The starting design is an antibody Fv that sits against a mostly helical face of RNA 2',3'-cyclic phosphodiesterase. All structures and effects on binding described here are computed predictions, not laboratory measurements.

Target sequence: MSENRHYFIGIHIPEQLASQIKKDIDQRSGLSFQKWTAPHDYHVTLIFLGAISEERLKKIIELLEVLSKEAAAFSLELNEVGQFGTKERPRVFFAKPDESEPLMLLREKVKEAVLSAGHPVEKRPFHPHMTIARKWNADHSFAEQAPLRKEPYVIEVSSITLYEIRPRETPRYYAIKQFALHK

Starting design: VH: QVQLVQSGAEVKKPGSSVKVSCKASGYTSDDTGISWVRQAPGQGLEYLGIILPEIDFANYNEKFKGRVTITADKSTSTAYMELSSLRSEDTAVYYCARRLVVPSEGGGIDFVWGQGTMVTVSS VL: DVVMTQSPLSLPVTLGQPASISCRSSQSLLLKNLPYLLYWFQQRPGQSPRRLIYKASNRASGVPDRFSGSGSGTDFTLKISRVEAEDVGVYYCMQGTLLTTTFGQGTKLEIK

Co-folded model of the target and the binder:
Amino acid sequence: MSENRHYFIGIHIPEQLASQIKKDIDQRSGLSFQKWTAPHDYHVTLIFLGAISEERLKKIIELLEVLSKEAAAFSLELNEVGQFGTKERPRVFFAKPDESEPLMLLREKVKEAVLSAGHPVEKRPFHPHMTIARKWNADHSFAEQAPLRKEPYVIEVSSITLYEIRPRETPRYYAIKQFALHK
Amino acid sequence: QVQLVQSGAEVKKPGSSVKVSCKASGYTSDDTGISWVRQAPGQGLEYLGIILPEIDFANYNEKFKGRVTITADKSTSTAYMELSSLRSEDTAVYYCARRLVVPSEGGGIDFVWGQGTMVTVSS
Amino acid sequence: DVVMTQSPLSLPVTLGQPASISCRSSQSLLLKNLPYLLYWFQQRPGQSPRRLIYKASNRASGVPDRFSGSGSGTDFTLKISRVEAEDVGVYYCMQGTLLTTTFGQGTKLEIK
């Protein structure tokens, strides 16, 4: 049933860039995590929808079509890494984009579309990130990490994507529909 | 040069309804929506709501929910605002405004205004 | 449910002197320190409103540089460095998103 399937809206990471990020991560020693995000599943979440009715999902799709015509494409820089959980054994290791006015504005437009369709949105502050790995998996403590490379990665944000989460499939995050931004 | 042309002035009795039309001359593919705003004599601007004609979606100022209905007819490039259960306080100039969203401003909002329609509610 | 409150509501000004108009919102208009939801409009007598300022501080195209906007959070200000005769009219702050729009009450600027 559609209510048991989870959805989110996010920014897709182009394959070439995702592969380069994965390569740079693989050059690091001492990173031991139970679950690693595959490069084709890299993304920056804008809004998590969770379970949602087909009616609300259809309305969100319609509103996002309007939203995309009103938002300009922009560049987003991934610069630093961080973690959620304890410092010693993080549950999530991620790359963090630099502060971005266009990103914050885009997220607010998506939030308005979701709320207008009658669907709830998480009230906690928006903390954009790209998950790299989950569940630290070593006896030694996690060491605080330097940025993945000297130059930040540049994501050309030209679309947003509605994803369905398919936990036992590859890719885990299935693109339902993409909405092109204004160039 | 898109222009918005509104229907003529109306005189209404309390308890009745009024329906104001707003026709866009010339079509534009970057059309985002038609907003409705009123201005009572000597008073400020008051937002009523918006219609997004492409998806037939309307959103209203909560103050007017239940009394205002905003619709559009894409085939005639015409939007409509209907206000029911009129009171003397509803006496105002009613404007339609084509909502412009400027992507280079990160979604900045601007308007192209109709000429206004005077609605007078008197017994 | 954002309420926009302007002061003063009436502003008589001597020609050539500065003017300042305040706008307060009932909720913060900042998103990560970005005041992007706040606009200023001018309505001259007998005319439709004209946008002056977007994102709290950016002048719209064709707006004279004597107009400036500032502020953050809930408190915003429009300034006119030297009032000219053509500046007579009513000034509105506005909060706006894709689907919602809220105007302040307006400030009537007049020459003394």

Binder residues are labelled HC (heavy chain) or LC (light chain) and numbered sequentially along each chain; unlabelled residues belong to the target. HC I55 and HC F57 cover the helical stretch from K59 to V66, while HC E54 and HC R99 form salt bridges with K69 and E70, respectively. The LC loops reach L105, E108, E112 and E70. Each step mutates the current lead, initially this design.

Step 1 makes HC I55L, at a CDR-H2 residue lying against E62, L63 and V66. With this mutation, the predicted association with the target deteriorates sharply. The variant has no reliable docking position. Leucine is as large and hydrophobic as isoleucine, so the site may depend on isoleucine's β-branched shape.

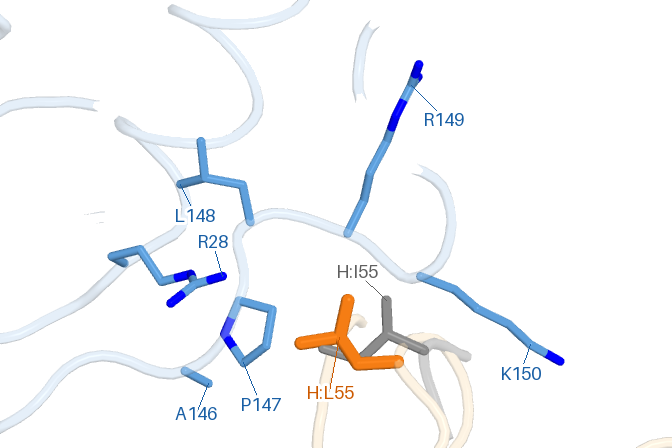
HC I55L is overlaid on the new pose near target R28 and A146 to K150, with the old side chain gray, the new one orange and target residues blue. Only one of the repeated predictions is pictured each time, with dashes for its possible hydrogen bonds; the description keeps to bonds found in a majority of the models.

Step 2 combines HC R99G + LC L98I + LC L99T. HC R99 pairs with E70, LC L98 rests against it, and LC L99 meets E112 through packing and a backbone hydrogen bond. Following these mutations, the modelled complex shows impaired binding. Its geometry is uncertain. Losing the salt bridge is a plausible cause, but the three effects cannot be separated.

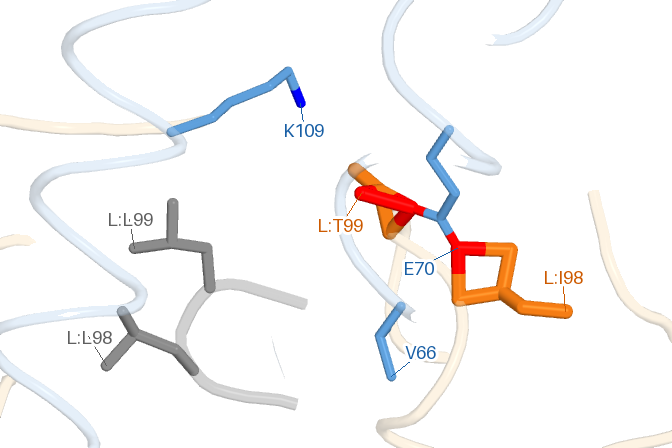
LC L98I + LC L99T are overlaid near target V66, E70 and K109.

Step 3 introduces LC N33I + LC L99F + LC T100E. LC N33 has no consistent partner, LC L99 lies against E112, and LC T100 only grazes that glutamate. Here the mutations raise predicted binding greatly, and the variant becomes the current lead.

LC I33 now nestles against M104, L105 and E108. LC F99 retains the E112 interactions and extends to L63 and S116. Elsewhere, HC F57 reaches S116, LC L30 meets E108, and LC K32 forms a salt bridge with target E99. Better coverage of exposed hydrophobic side chains probably explains the gain, although no single mutation can be credited.

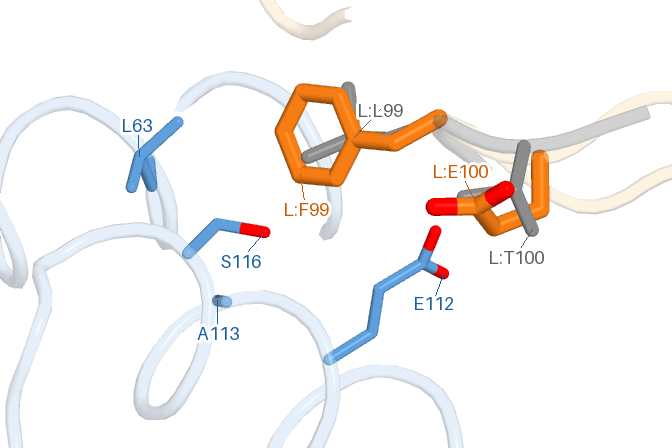
LC L99F + LC T100E are shown with target L63, E112, A113 and S116.

Step 4 tests LC Y36N, replacing a CDR-L1 tyrosine that hydrogen-bonds to E101 and covers both E101 and L105. The variant is predicted to bind far less avidly than the current lead. Asparagine keeps only the L105 contact, while HC P103 leaves H182 and LC K32 loses its salt bridge. The amide is probably too short to reach E101.

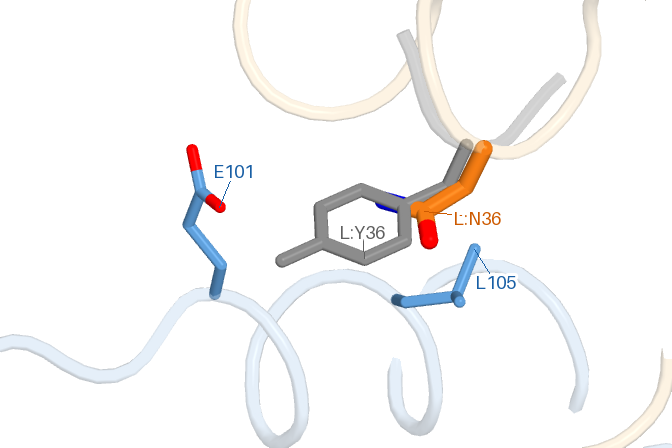
LC Y36N is shown with target E101 and L105.

Step 5 applies HC R99L to the CDR-H3 arginine that pairs with E70. With this mutation, the computed association deteriorates markedly. The binder cannot be placed with confidence. Leucine, like the earlier glycine, offers E70 no positive charge, suggesting that the salt bridge anchors this region.

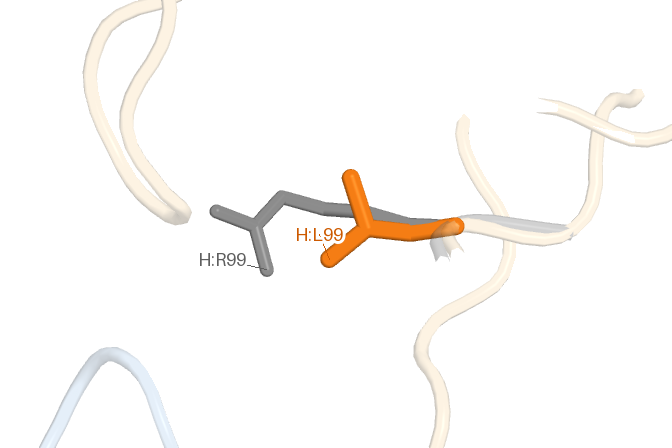
HC R99L is overlaid on the new pose, with no target residue close enough to draw.

Step 6 makes LC I33F, where the CDR-L1 isoleucine contacts M104, L105 and E108. Following this mutation, the complex shows severely impaired binding in the prediction. No dependable arrangement emerges. Hydrophobicity alone appears insufficient here, and a rigid aromatic ring may be too bulky against this helix.

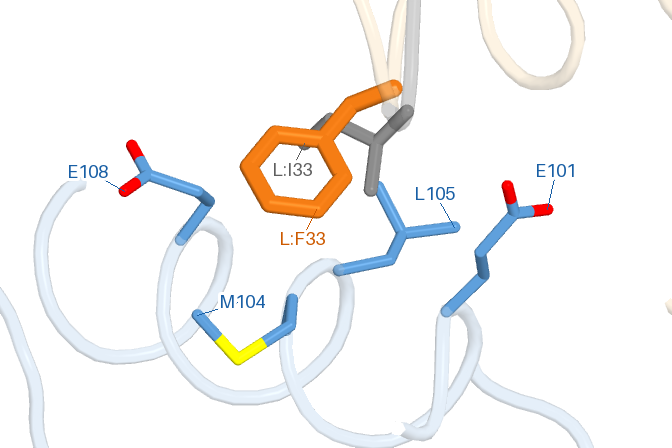
LC I33F is shown with target E101, M104, L105 and E108.

Step 7 introduces HC G108T at a CDR-H3 glycine with no persistent target contact. Here the mutation raises predicted binding and is carried into the current lead. Threonine has no regular partner either, so contacts do not explain the gain. It may restrict a flexible run of glycines, lowering the cost of ordering the loop.

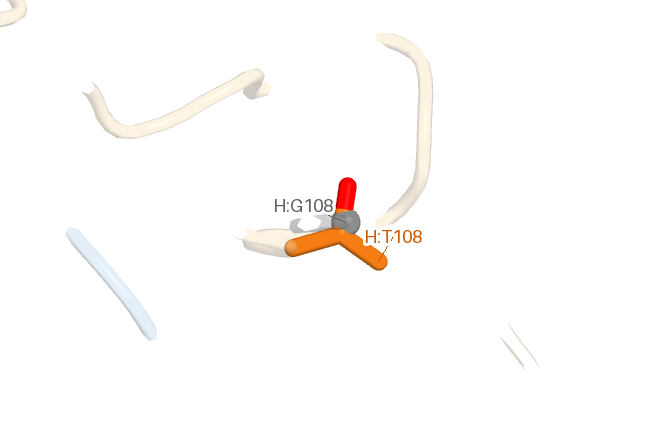
HC G108T is shown, with no target residue close enough to draw.

Step 8 tests LC Y36V, again at the tyrosine that engages E101 and L105. This variant is expected to bind much less avidly than the current lead. Its position on the target is unresolved. Neither a small polar nor a small hydrophobic residue stands in for tyrosine, probably because neither combines its reach, broad ring and hydroxyl.

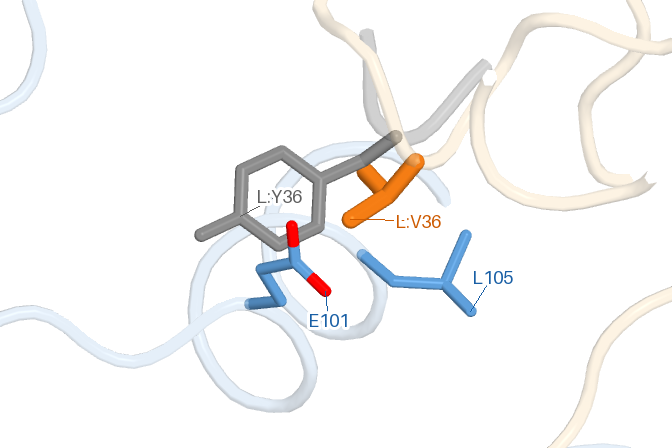
LC Y36V is overlaid near target E101 and L105.

Step 9 makes LC E100D, shortening a CDR-L3 side chain that only brushes E112. With this mutation, the modelled association deteriorates substantially. Aspartate remains in marginal contact with E112. HC T32 gains packing with K69 and a hydrogen bond to E70, and HC I109 meets E70, but LC L98 loses its packing and backbone hydrogen bond with E112. A charge held closer to the backbone may disturb how the loop sits on that glutamate.

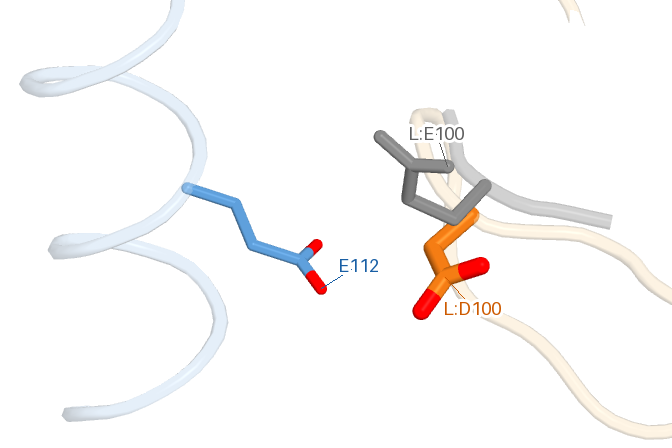
LC E100D is shown with target E112.

Step 10 combines HC G107Y + LC K32H + LC F99H. HC G107 skims E70, K109 and H182, LC K32 pairs with target E99, and LC F99 contacts L63, E112 and S116. Following these mutations, predicted binding is heavily impaired. The model settles on no trustworthy orientation. Added bulk, a weakened charge pair and a more polar ring beside L63 could each contribute.

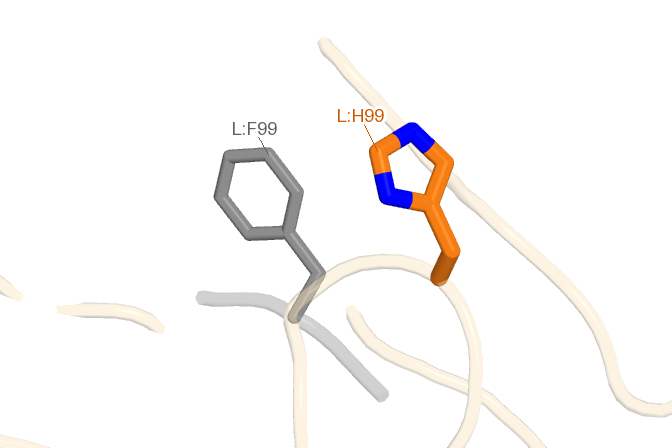
LC F99H is overlaid on the new pose, with no target residue close enough to draw.

Step 11 applies HC G107P alone to the same glycine bordering E70, K109 and H182. Here the mutation lowers computed binding steeply. The placement is too uncertain to assign contacts. Both proline and tyrosine add bulk and limit backbone angles, so this position may need glycine's small size or flexibility.

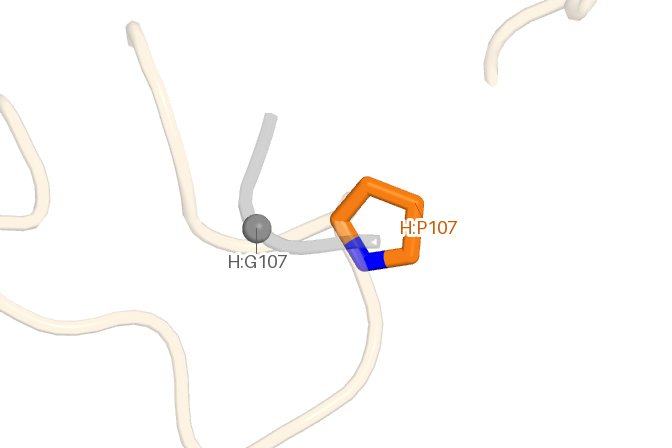
HC G107P is overlaid on the new pose, with no target residue in drawing range.

Step 12 tests LC T97G, removing a CDR-L3 side chain at a position that hydrogen-bonds to E112. The variant is predicted to bind about as well as the current lead, which is retained. Glycine hardly reaches E112, and LC F99 also loses its packing there. These particular interactions seem to contribute little on balance.

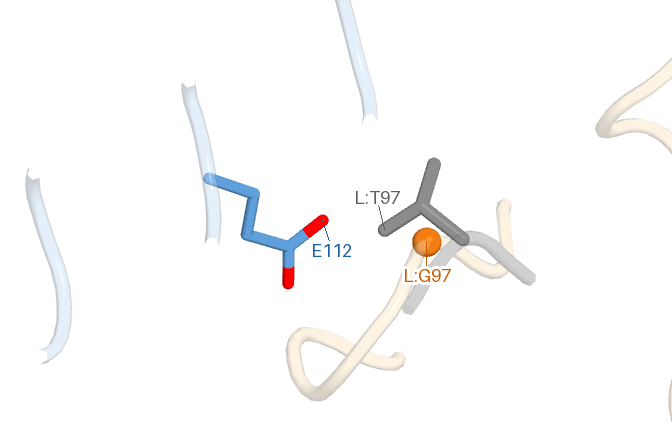
LC T97G is shown with target E112.

Step 13 introduces HC P103E + LC I33N + LC F99L. HC P103 rests on H182, LC I33 on M104, L105 and E108, and LC F99 on L63, E112 and S116. With these mutations, the predicted association deteriorates greatly.

HC E103 still meets H182, but LC N33 disengages and LC L99 touches only E112. New packing of LC L37 on L105 and LC L98 on V66 accompanies losses elsewhere at K59, E70 and E108. Reversing the two hydrophobic substitutions of step 3 is the likely cause, although replacing the proline may also matter.

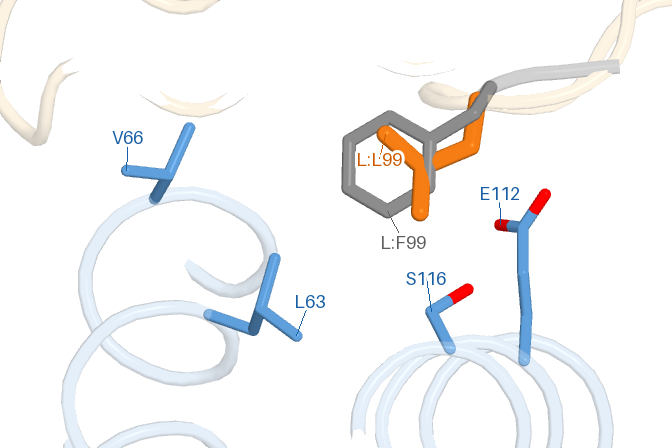
LC F99L is shown with target L63, V66, E112 and S116.

Step 14 combines HC V101I + HC I109V + LC I33N. HC V101 presses on E70, HC I109 touches it lightly, and LC I33 covers M104, L105 and E108. Following these mutations, the modelled complex shows strongly impaired binding. Its docking is poorly defined. The recurrence of LC I33N points to the loss of hydrophobic cover, without excluding the two conservative CDR-H3 changes.

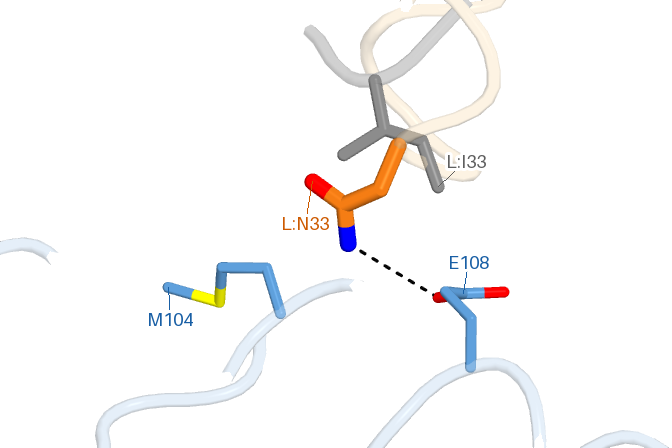
LC I33N is overlaid near target M104 and E108.

Step 15 makes LC E100T, returning a position at the fringe of E112 to its starting residue. Here the mutation raises predicted binding, and the variant becomes the current lead. Threonine itself still only grazes E112. HC T32 gains packing with K69 and a hydrogen bond to E70, and HC I55 trades a backbone hydrogen bond to K59 for contact with V66. LC L98 loses its L67 contact and its backbone hydrogen bond to E112. Threonine outperforms both acidic residues, plausibly because it avoids repulsion from E112, so step 3 probably succeeds despite LC T100E.

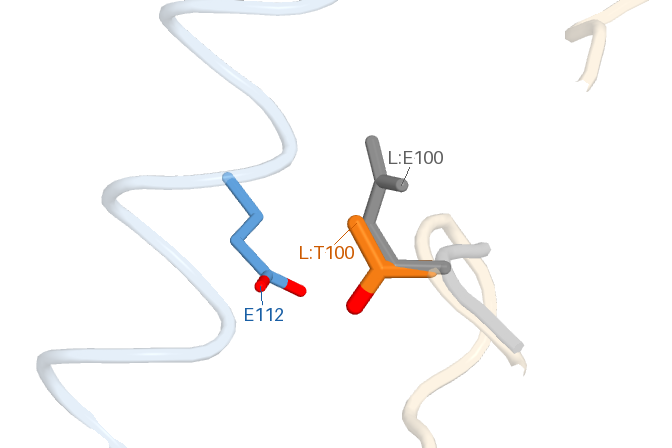
LC E100T is shown with target E112.

The best design overall carries HC G108T + LC N33I + LC L99F. It is predicted to bind far better than the starting design, and its interface is modelled with confidence.

Final design: VH: QVQLVQSGAEVKKPGSSVKVSCKASGYTSDDTGISWVRQAPGQGLEYLGIILPEIDFANYNEKFKGRVTITADKSTSTAYMELSSLRSEDTAVYYCARRLVVPSEGGTIDFVWGQGTMVTVSS VL: DVVMTQSPLSLPVTLGQPASISCRSSQSLLLKILPYLLYWFQQRPGQSPRRLIYKASNRASGVPDRFSGSGSGTDFTLKISRVEAEDVGVYYCMQGTLFTTTFGQGTKLEIK

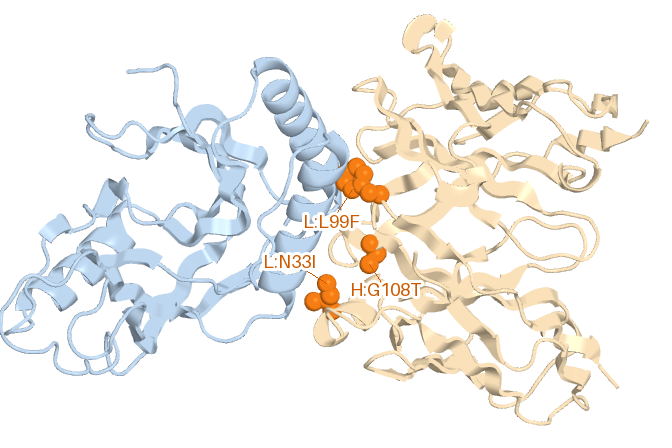
The final complex is shown with the target pale blue, the binder pale orange and side chains that differ from the start as orange spheres.

Against this target, the predictions favor closely fitted hydrophobic side chains bordered by complementary charges. They prefer isoleucine at LC 33 over M104 and L105, phenylalanine at LC 99 across L63, E112, A113 and S116, and isoleucine at HC 55, which shares L63 with HC F57. Tyrosine at LC 36 serves both E101 and L105, and arginine at HC 99 pairs with E70. The salt bridges from HC E54 to K69 and LC K32 to target E99 complete the border, though neither is tested alone. Around these contacts, the predictions favor glycine at HC 107 and threonine at HC 108 and LC 100, while LC 97 tolerates glycine.

They disfavor shortening LC Y36, removing the charge of HC R99, placing an acid at LC 100 or putting proline at HC 107. Even exchanges that preserve hydrophobicity, such as HC I55L and LC I33F, carry large predicted costs, so shape appears to matter as much as chemical class.